The surface of the target that the binder covers is built mainly from the start of the chain, the loop running from Met1 to Pro7. Beside it lie helix residues, among them Trp37, Ala40, Leu41 and Tyr133, and a strand region that includes Glu73, Val75, His95 and Asn96. The patch is mixed: greasy and aromatic around Met1, Trp37 and Tyr133, more polar along the strands.

The target is an esterase from the FCB group of bacteria, possibly one domain of a longer protein: MAYTTNPIRVRYSDTDQMGYMHHSNYLRFFEIARLEWLSALKISYLEMEKNGIWLPVVSAKVAFKAPSYFDDELVVTVHLEAPPTASLLFSYQIHNQHQKQVCEGVTKLAFLDAQRQRPRRCPESLYKALTPYF

The binder is a nanobody, numbered sequentially along the chain shown. The starting design was: QVKLQESGGGLVQPGGSLRLSCASSVPLNFFTTMGWYRQAPGKQRELVAGINNRRTTDYADSVKGRFTISRDDAKNTVFLQMNSLTTEDTAVYYCNAKAIVRGREEDYWGQGTQVTVSS

Predicted complex (target, then binder):
Amino acid sequence: MAYTTNPIRVRYSDTDQMGYMHHSNYLRFFEIARLEWLSALKISYLEMEKNGIWLPVVSAKVAFKAPSYFDDELVVTVHLEAPPTASLLFSYQIHNQHQKQVCEGVTKLAFLDAQRQRPRRCPESLYKALTPYF
Amino acid sequence: QVKLQESGGGLVQPGGSLRLSCASSVPLNFFTTMGWYRQAPGKQRELVAGINNRRTTDYADSVKGRFTISRDDAKNTVFLQMNSLTTEDTAVYYCNAKAIVRGREEDYWGQGTQVTVSS
Repeated sequence: MAYTTNPIRVRYSDTDQMGYMHHSNYLRFFEIARLEWLSALKISYLEMEKNGIWLPVVSAKVAFKAPSYFDDELVVTVHLEAPPTASLLFSYQIHNQHQKQVCEGVTKLAFLDAQRQRPRRCPESLYKALTPYF
Repeated sequence: QVKLQESGGGLVQPGGSLRLSCASSVPLNFFTTMGWYRQAPGKQRELVAGINNRRTTDYADSVKGRFTISRDDAKNTVFLQMNSLTTEDTAVYYCNAKAIVRGREEDYWGQGTQVTVSS
């Protein structure tokens, strides 16, 4: 199942001198989407970090399809592309208020054991919470 | 599994009001569209009202101005406020939600709630 964020309004601080949303903000919107998803599933990202499980982004790909402007309302649709392993593979599509796709992308995140400083598997509680959605 | 549970149906006099609720077992953000359909005896099921994740609404002509669909994402619930009811509104009302699952559109349906408008 894909998750679609609540609308994210493009603010003046998101735009550059050309009057367009700066392309770096699309990665920030991807982060909003995956954090909103975890929150909607009642999974505390902060609690996971307190328990020594870190989830850094290890790669990203972004394709820019159309510009976004101040006051646009964007939604991010996030897909979990595969069952969780030692990593999470997310894909994203961003649409504006006219239902036009402005961006798409992929992020890969890796689970790290903070104490051992090495990869680990997805926590069982998170795996179970994600099962309906992959 | 996705489950939809309707409530709020019942018997009401003409000119009265009812509020239907549809509780989802999953966050509403997993649906592309949610809505209400109704089926009167001997008739086909028809769309009454729909709402998408941008809060864009759609209404059947027969209910425009009388019915209002809304959603509460914190409660995973969609509502149908029905005002100025007539006997023509008597039907079983079904909650519907649509989602994209593995690239295919899937429909989810509640069991229905009876609305009866009579004096």

The structures and every binding effect described here were computed; none was measured.

In the starting model, three binder loops (CDR1, CDR2 and CDR3) faced the target. In CDR1, the binder's Phe30 packed among Met1, Ala2, Tyr3, Trp37, Leu41 and Tyr133, while Asn29 packed on Tyr3 and hydrogen-bonded to Thr4 and Asn6. Pro27 lay against Ala40, and the framework residue Val2 against Met1. In CDR2, the Arg54 side chain hydrogen-bonded to the backbone of Glu73, His95 and Asn96.

## Step 1: Phe31Val and Arg54Gly

Phe31, in CDR1, made only light contact with the target's Met1. Arg54, in CDR2, packed on Val75 as well as making its three backbone hydrogen bonds. The pair was disfavored by the calculation, and the starting design remained the best design so far. The variant's placement was too uncertain for new contacts to be read. A likely reason is that glycine, with no side chain, could replace none of what Arg54 did.

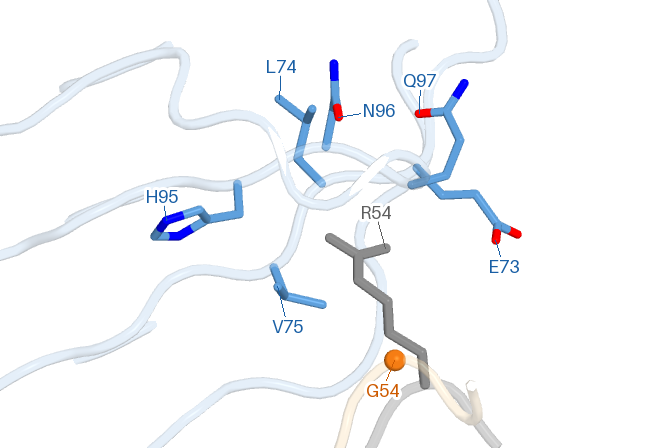
Arg54Gly in CDR2, near the target's Glu73, Val75, His95 and Asn96; the old side chain is gray, the new residue orange and the target blue. These views use one predicted model apiece and draw its polar contacts as dashes; some don't hold up in repeat predictions, and the text doesn't count them.

## Step 2: Asn29Thr and Asn53Ser

Asn29 joined the target through both its backbone, bonded to that of Thr4, and its side chain, bonded to the Thr4 backbone and to Asn6. Asn53, in CDR2, grazed Thr4 and Pro7. With both replaced, the design was expected to be a much weaker binder, and it was set aside. No trustworthy new contacts emerged. Threonine is polar but lacks asparagine's amide group, which may have cost the bonds at position 29.

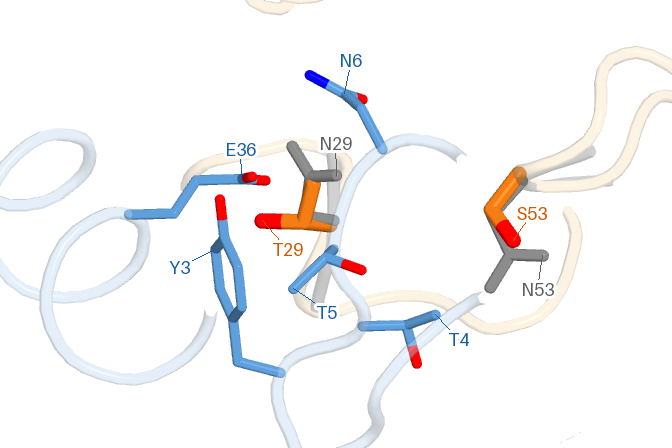
Asn29Thr and Asn53Ser laid onto the earlier design's pose, near the target's Tyr3, Thr4 and Asn6.

## Step 3: Asn29Ser and Arg54Tyr

This step again replaced Asn29, with its bonds to Thr4 and Asn6, and also Arg54, with its bonds to the strand backbone. The modelled interface deteriorated badly, so the starting design was kept. Once more the model gave no dependable view of the new side chains. Serine is smaller than asparagine and has no amide, a plausible source of loss, but this step alone could not separate it from the change at 54.

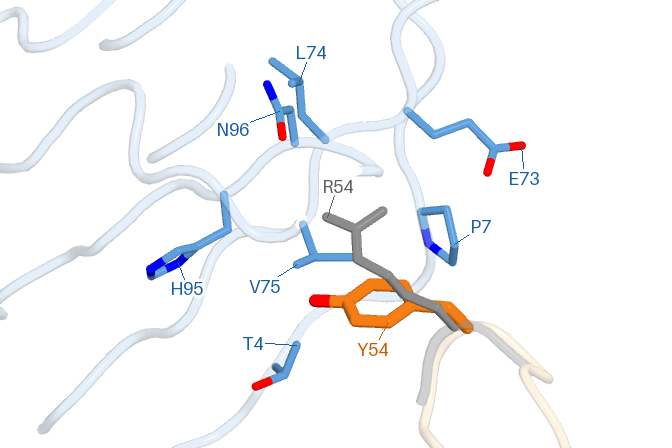
Arg54Tyr laid onto the earlier design's pose, near the target's Val75, His95 and Asn96.

## Step 4: Arg54Tyr and Ile100Asp

Arg54 was replaced by tyrosine again, now with Asn29 intact. The partner was Ile100, in CDR3, which lightly touched Met1 and Ala2. The calculation favored this pair, which became the best design so far. Tyr54 packed on Val75, His95 and Gln99 and hydrogen-bonded to His95. Asp100 packed on Ala2, and its backbone bonded to that residue's backbone. Asn53, Arg55 and Thr56 gained hydrogen bonds to Thr4, Asn6 and Gln99, while Val2 and Pro27 lost their packing. The flat aromatic ring of tyrosine probably suited this patch. The result also makes Asn29Ser the likelier culprit in the previous step.

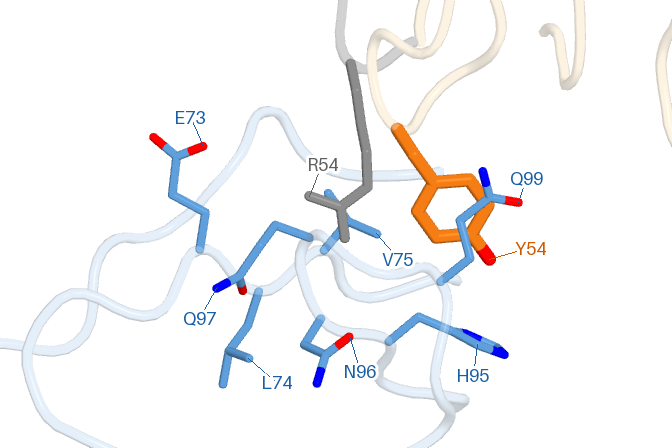
Arg54Tyr in CDR2, near the target's Val75, His95 and Gln99.

## Step 5: Asn29Met and Thr56Ser

Asn29 still held Tyr3, Thr4 and Asn6, and Thr56, in CDR2, hydrogen-bonded to Gln99. The double variant was strongly disfavored by the calculation and was not carried forward. Its pose was too unsure to show replacement contacts. Methionine's nonpolar side chain could not be expected to restore asparagine's hydrogen bonds, whereas serine keeps threonine's hydroxyl.

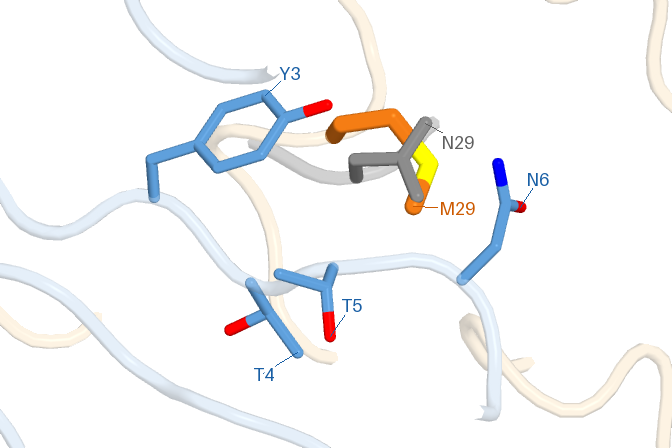
Asn29Met in CDR1, near the target's Tyr3, Thr4 and Asn6.

## Step 6: Phe31Ile and Arg102Phe

Phe31 touched Met1 lightly. Arg102, in CDR3, packed on the target's Phe134, and its side chain hydrogen-bonded to that residue's backbone. The new pair was expected to be a weaker binder, leaving the step 4 design in place. Ile31 found no lasting partner, yet Phe102 packed broadly on Leu80, Glu81, Ala82, Pro83 and Phe134. Losing the arginine's hydrogen bond may have mattered, as may the loss of Asn29's bond to Asn6, but the added packing leaves the result only partly explained.

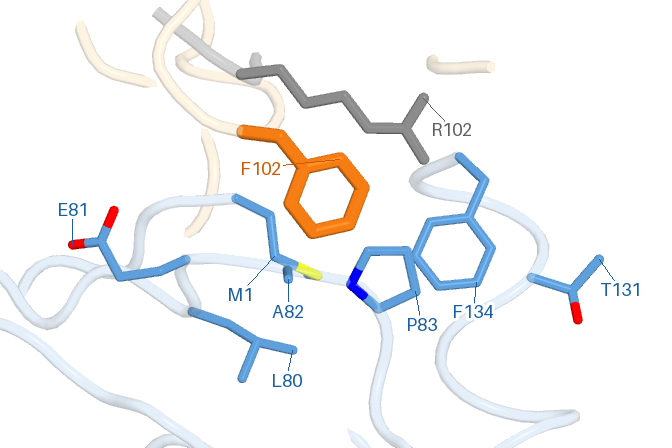
Arg102Phe in CDR3, near the target's Leu80, Ala82, Pro83 and Phe134.

## Step 7: Asp100Leu and Arg102Leu

Asp100 packed on Ala2 and was bonded to it through the backbone; Arg102 held Phe134 as before. With leucine at both positions, the modelled interface deteriorated, and the best design so far stood. Leu100 kept the backbone bond but not the packing on Ala2. Leu102 still packed on Phe134 but, being nonpolar, could not keep the side-chain hydrogen bond, a likely part of the loss.

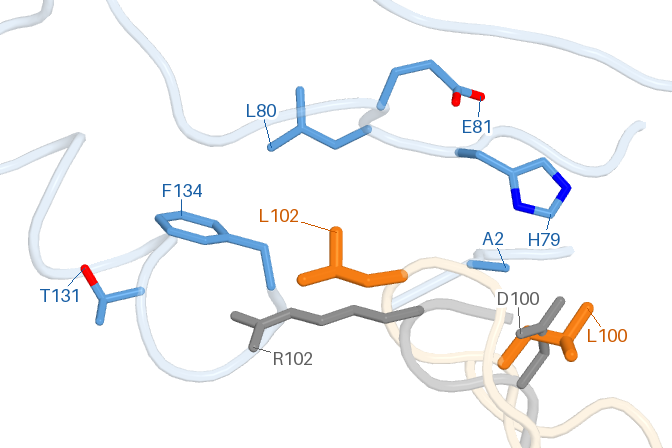
Asp100Leu and Arg102Leu in CDR3, near the target's Ala2 and Phe134.

## Step 8: Asn29Gln and Phe30Met

Asn29 kept its contacts with Tyr3, Thr4 and Asn6. Beside it, Phe30 packed on Met1, Tyr3, Trp37, Ala40 and Tyr133. Replacing both was predicted to weaken binding greatly, and the change was dropped. No reliable new contacts could be described. Glutamine carries the same amide as asparagine on a longer side chain, so length may matter at 29; the loss of an aromatic ring at 30 could equally have contributed.

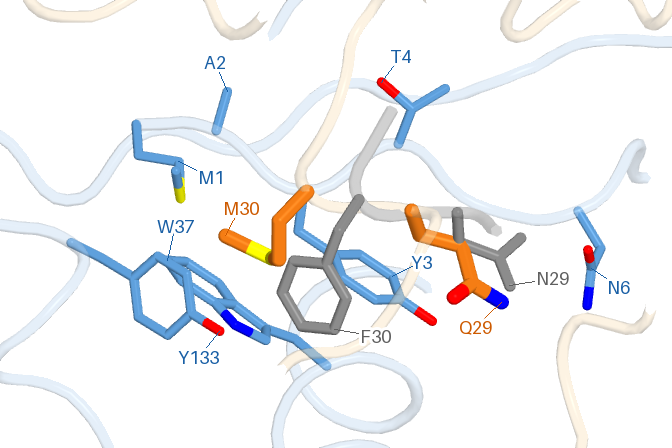
Asn29Gln and Phe30Met in CDR1, near the target's Tyr3, Thr4, Trp37 and Tyr133.

## Step 9: Tyr54Ile and Arg102Tyr

Tyr54 packed on Val75, His95 and Gln99 and hydrogen-bonded to His95, while Arg102 bonded to the backbone of Phe134. The calculation came out heavily against this combination, so neither substitution was kept. The modelled placement was not firm enough to interpret. Isoleucine has neither an aromatic ring nor a polar group, which probably hurt at 54, though the change at 102 may share the blame.

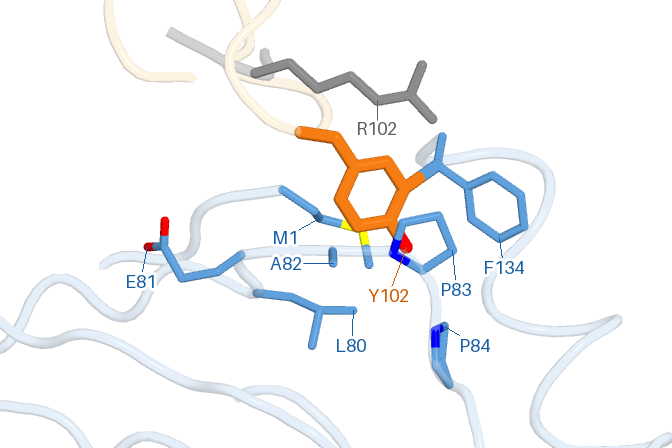
Arg102Tyr in CDR3, near the target's Leu80, Pro83 and Phe134.

## Step 10: Asn29Val and Phe31Tyr

Asn29 was tested once more, alongside Phe31 and its slight contact with Met1. The variant was expected to be a far weaker binder, and the best design so far was unchanged. Its contacts could not be assigned with confidence. Valine cannot form side-chain hydrogen bonds, the probable weakness here, since tyrosine stays close to phenylalanine in size and aromaticity.

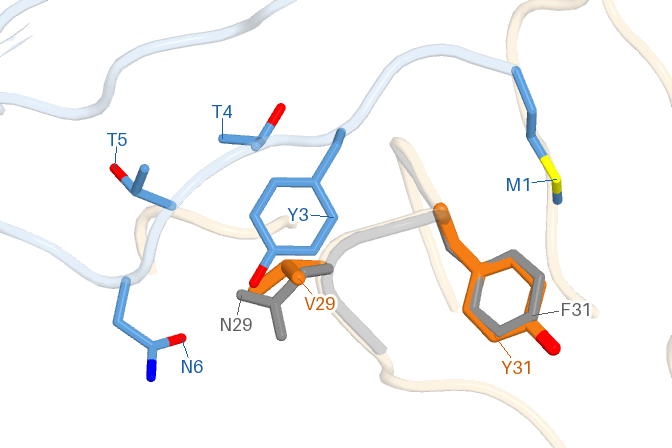
Asn29Val and Phe31Tyr laid onto the earlier design's pose, near the target's Met1, Tyr3, Thr4 and Asn6.

## Step 11: Phe31Thr and Arg55Phe

Phe31 again had only its light touch on Met1. Arg55, in CDR2, hydrogen-bonded to Asn6 and packed on Pro7. This pair was disfavored by the calculation and went no further. Thr31 held no stable contact, and Phe55 merely brushed Pro7. Exchanging a charged, hydrogen-bonding side chain for a nonpolar one probably removed a useful link to Asn6.

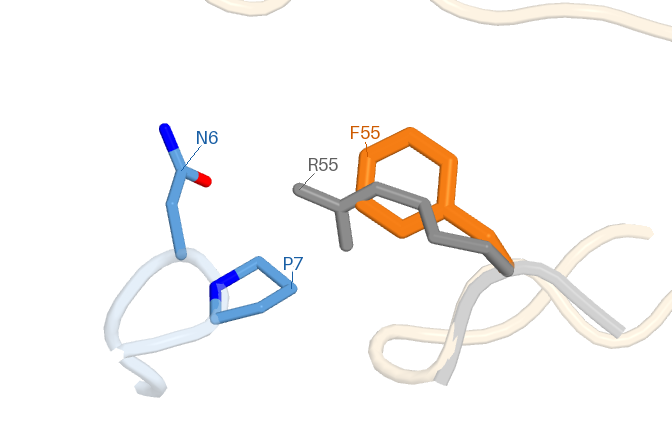
Arg55Phe in CDR2, near the target's Asn6 and Pro7.

## Step 12: Asn53Thr and Asp100Val

Asn53 packed on Thr4 and hydrogen-bonded to it, and Asp100 lay on Ala2 with its backbone bond. The modelled interface deteriorated sharply, and the step 4 design was retained. The new contacts stayed unresolved, and nothing in the old ones clearly explains so large a loss or assigns it to either substitution.

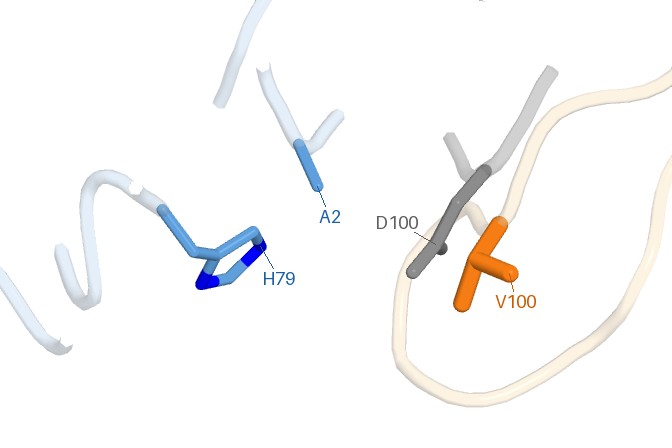
Asp100Val in CDR3, near the target's Ala2 and His79.

## Step 13: Phe31Arg and Thr56Leu

Phe31 grazed Met1, and Thr56 hydrogen-bonded to Gln99. Together the substitutions were predicted to weaken binding severely, so both were discarded. The model offered no secure replacement contacts. Placing a charged arginine near nonpolar Met1 may have been unfavorable, and leucine could not keep the bond to Gln99; the two effects cannot be separated.

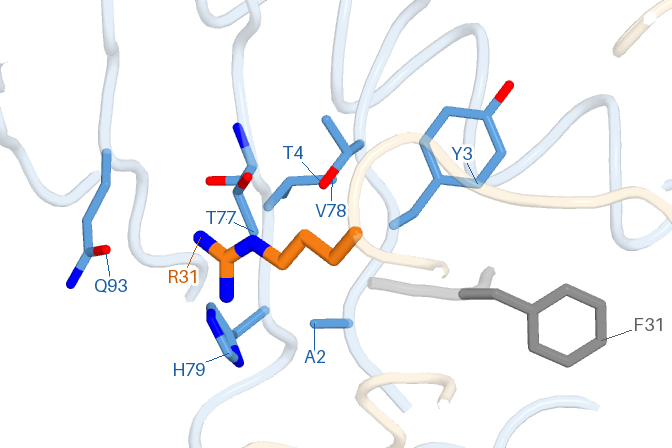
Phe31Arg laid onto the earlier design's pose, near the target's Ala2, Tyr3 and Thr4.

## Step 14: Asn53Pro and Tyr54Trp

Asn53 packed on and bonded to Thr4; Tyr54 packed on Val75, His95 and Gln99 and bonded to His95. The double variant was expected to be a stronger binder and became the best design so far. Pro53 packed on Thr4 and Val75. Trp54 spread over Glu73, Val75, His95, Asn96, Gln97 and Gln99, and its side chain hydrogen-bonded to the Glu73 backbone. Val2 and Phe31 now packed on Met1, although Thr56 lost its bond to Gln99 and Arg102 its packing on Phe134. Tryptophan's larger aromatic surface is a likely contributor, but proline's share is unknown.

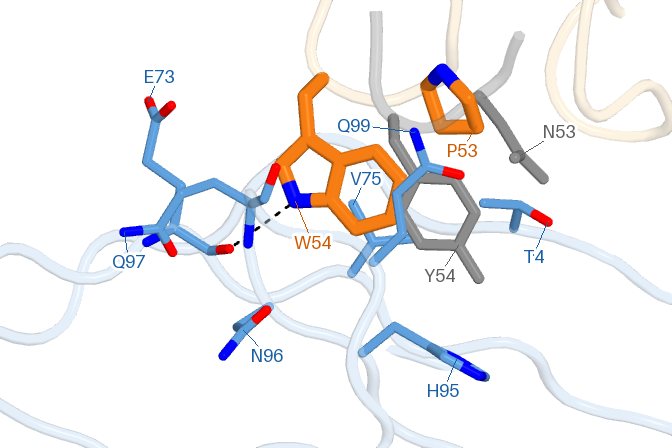
Asn53Pro and Tyr54Trp in CDR2, near the target's Thr4, Glu73, Val75 and His95.

## Step 15: Pro27Asn and Asp100Ile

Pro27, in CDR1, only skimmed Ala40, while Asp100 packed on Ala2 and bonded to it through the backbone. The substitution at 100 restored the starting residue. The calculation favored the pair, and it was carried forward. Asn27 packed more fully on Ala40, and Ile100 kept both of Asp100's contacts. Asn29 gained a hydrogen bond to Tyr3 but lost its side-chain bond to the Thr4 backbone, and Pro53 no longer packed on Val75. These modest shifts do not clearly explain the gain.

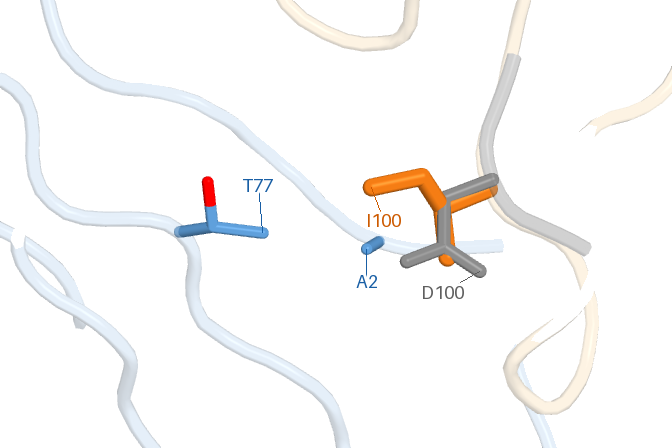
Asp100Ile in CDR3, near the target's Ala2 and Thr77.

## The final design

The step 15 design was the overall best, and it was predicted to bind far more strongly than the start. With Ile100 restored, it differed from the start only by Pro27Asn, Asn53Pro and Arg54Trp: QVKLQESGGGLVQPGGSLRLSCASSVNLNFFTTMGWYRQAPGKQRELVAGINPWRTTDYADSVKGRFTISRDDAKNTVFLQMNSLTTEDTAVYYCNAKAIVRGREEDYWGQGTQVTVSS

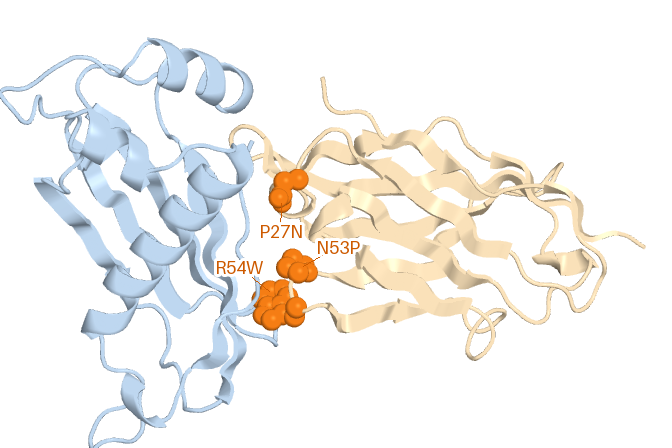
The whole final complex, with the target pale blue, the binder pale orange, and the changed side chains Asn27, Pro53 and Trp54 as orange spheres.

## What this target wants from a binder

The predictions favored a broad aromatic side chain at binder position 54, against Val75, His95 and their neighbors. Tyrosine and then tryptophan appeared in favored pairs, whereas glycine and isoleucine appeared only in disfavored ones.

They also favored keeping Asn29, which grips Tyr3, Thr4 and Asn6. Threonine, serine, methionine, glutamine and valine all came with large predicted losses. Each had a partner, but the pattern suggests that both the amide and its reach matter.

Arg102 is best kept for its hydrogen bond to the Phe134 backbone: phenylalanine, leucine and tyrosine all came in disfavored pairs, even where packing increased. Arg55, which bonds to Asn6, looks worth keeping on thinner evidence, as does the aromatic Phe30 in its greasy pocket.

Other positions call for caution. Every replacement of Phe31 fell in a disfavored pair, but none was tested alone. Proline at 53 and asparagine at 27 each arrived with a partner in a favored step. At 100, the backbone bond to Ala2 survived with aspartate, leucine and isoleucine, so that bond alone does not decide the outcome. The bond from Thr56 to Gln99 seems dispensable, since it was lost in a favored step.

Overall, the predictions favor wide aromatic contact with the strands and well-matched polar side chains at the target's first residues and its Phe134 backbone. They advise against giving up those hydrogen bonds simply to add greasy surface.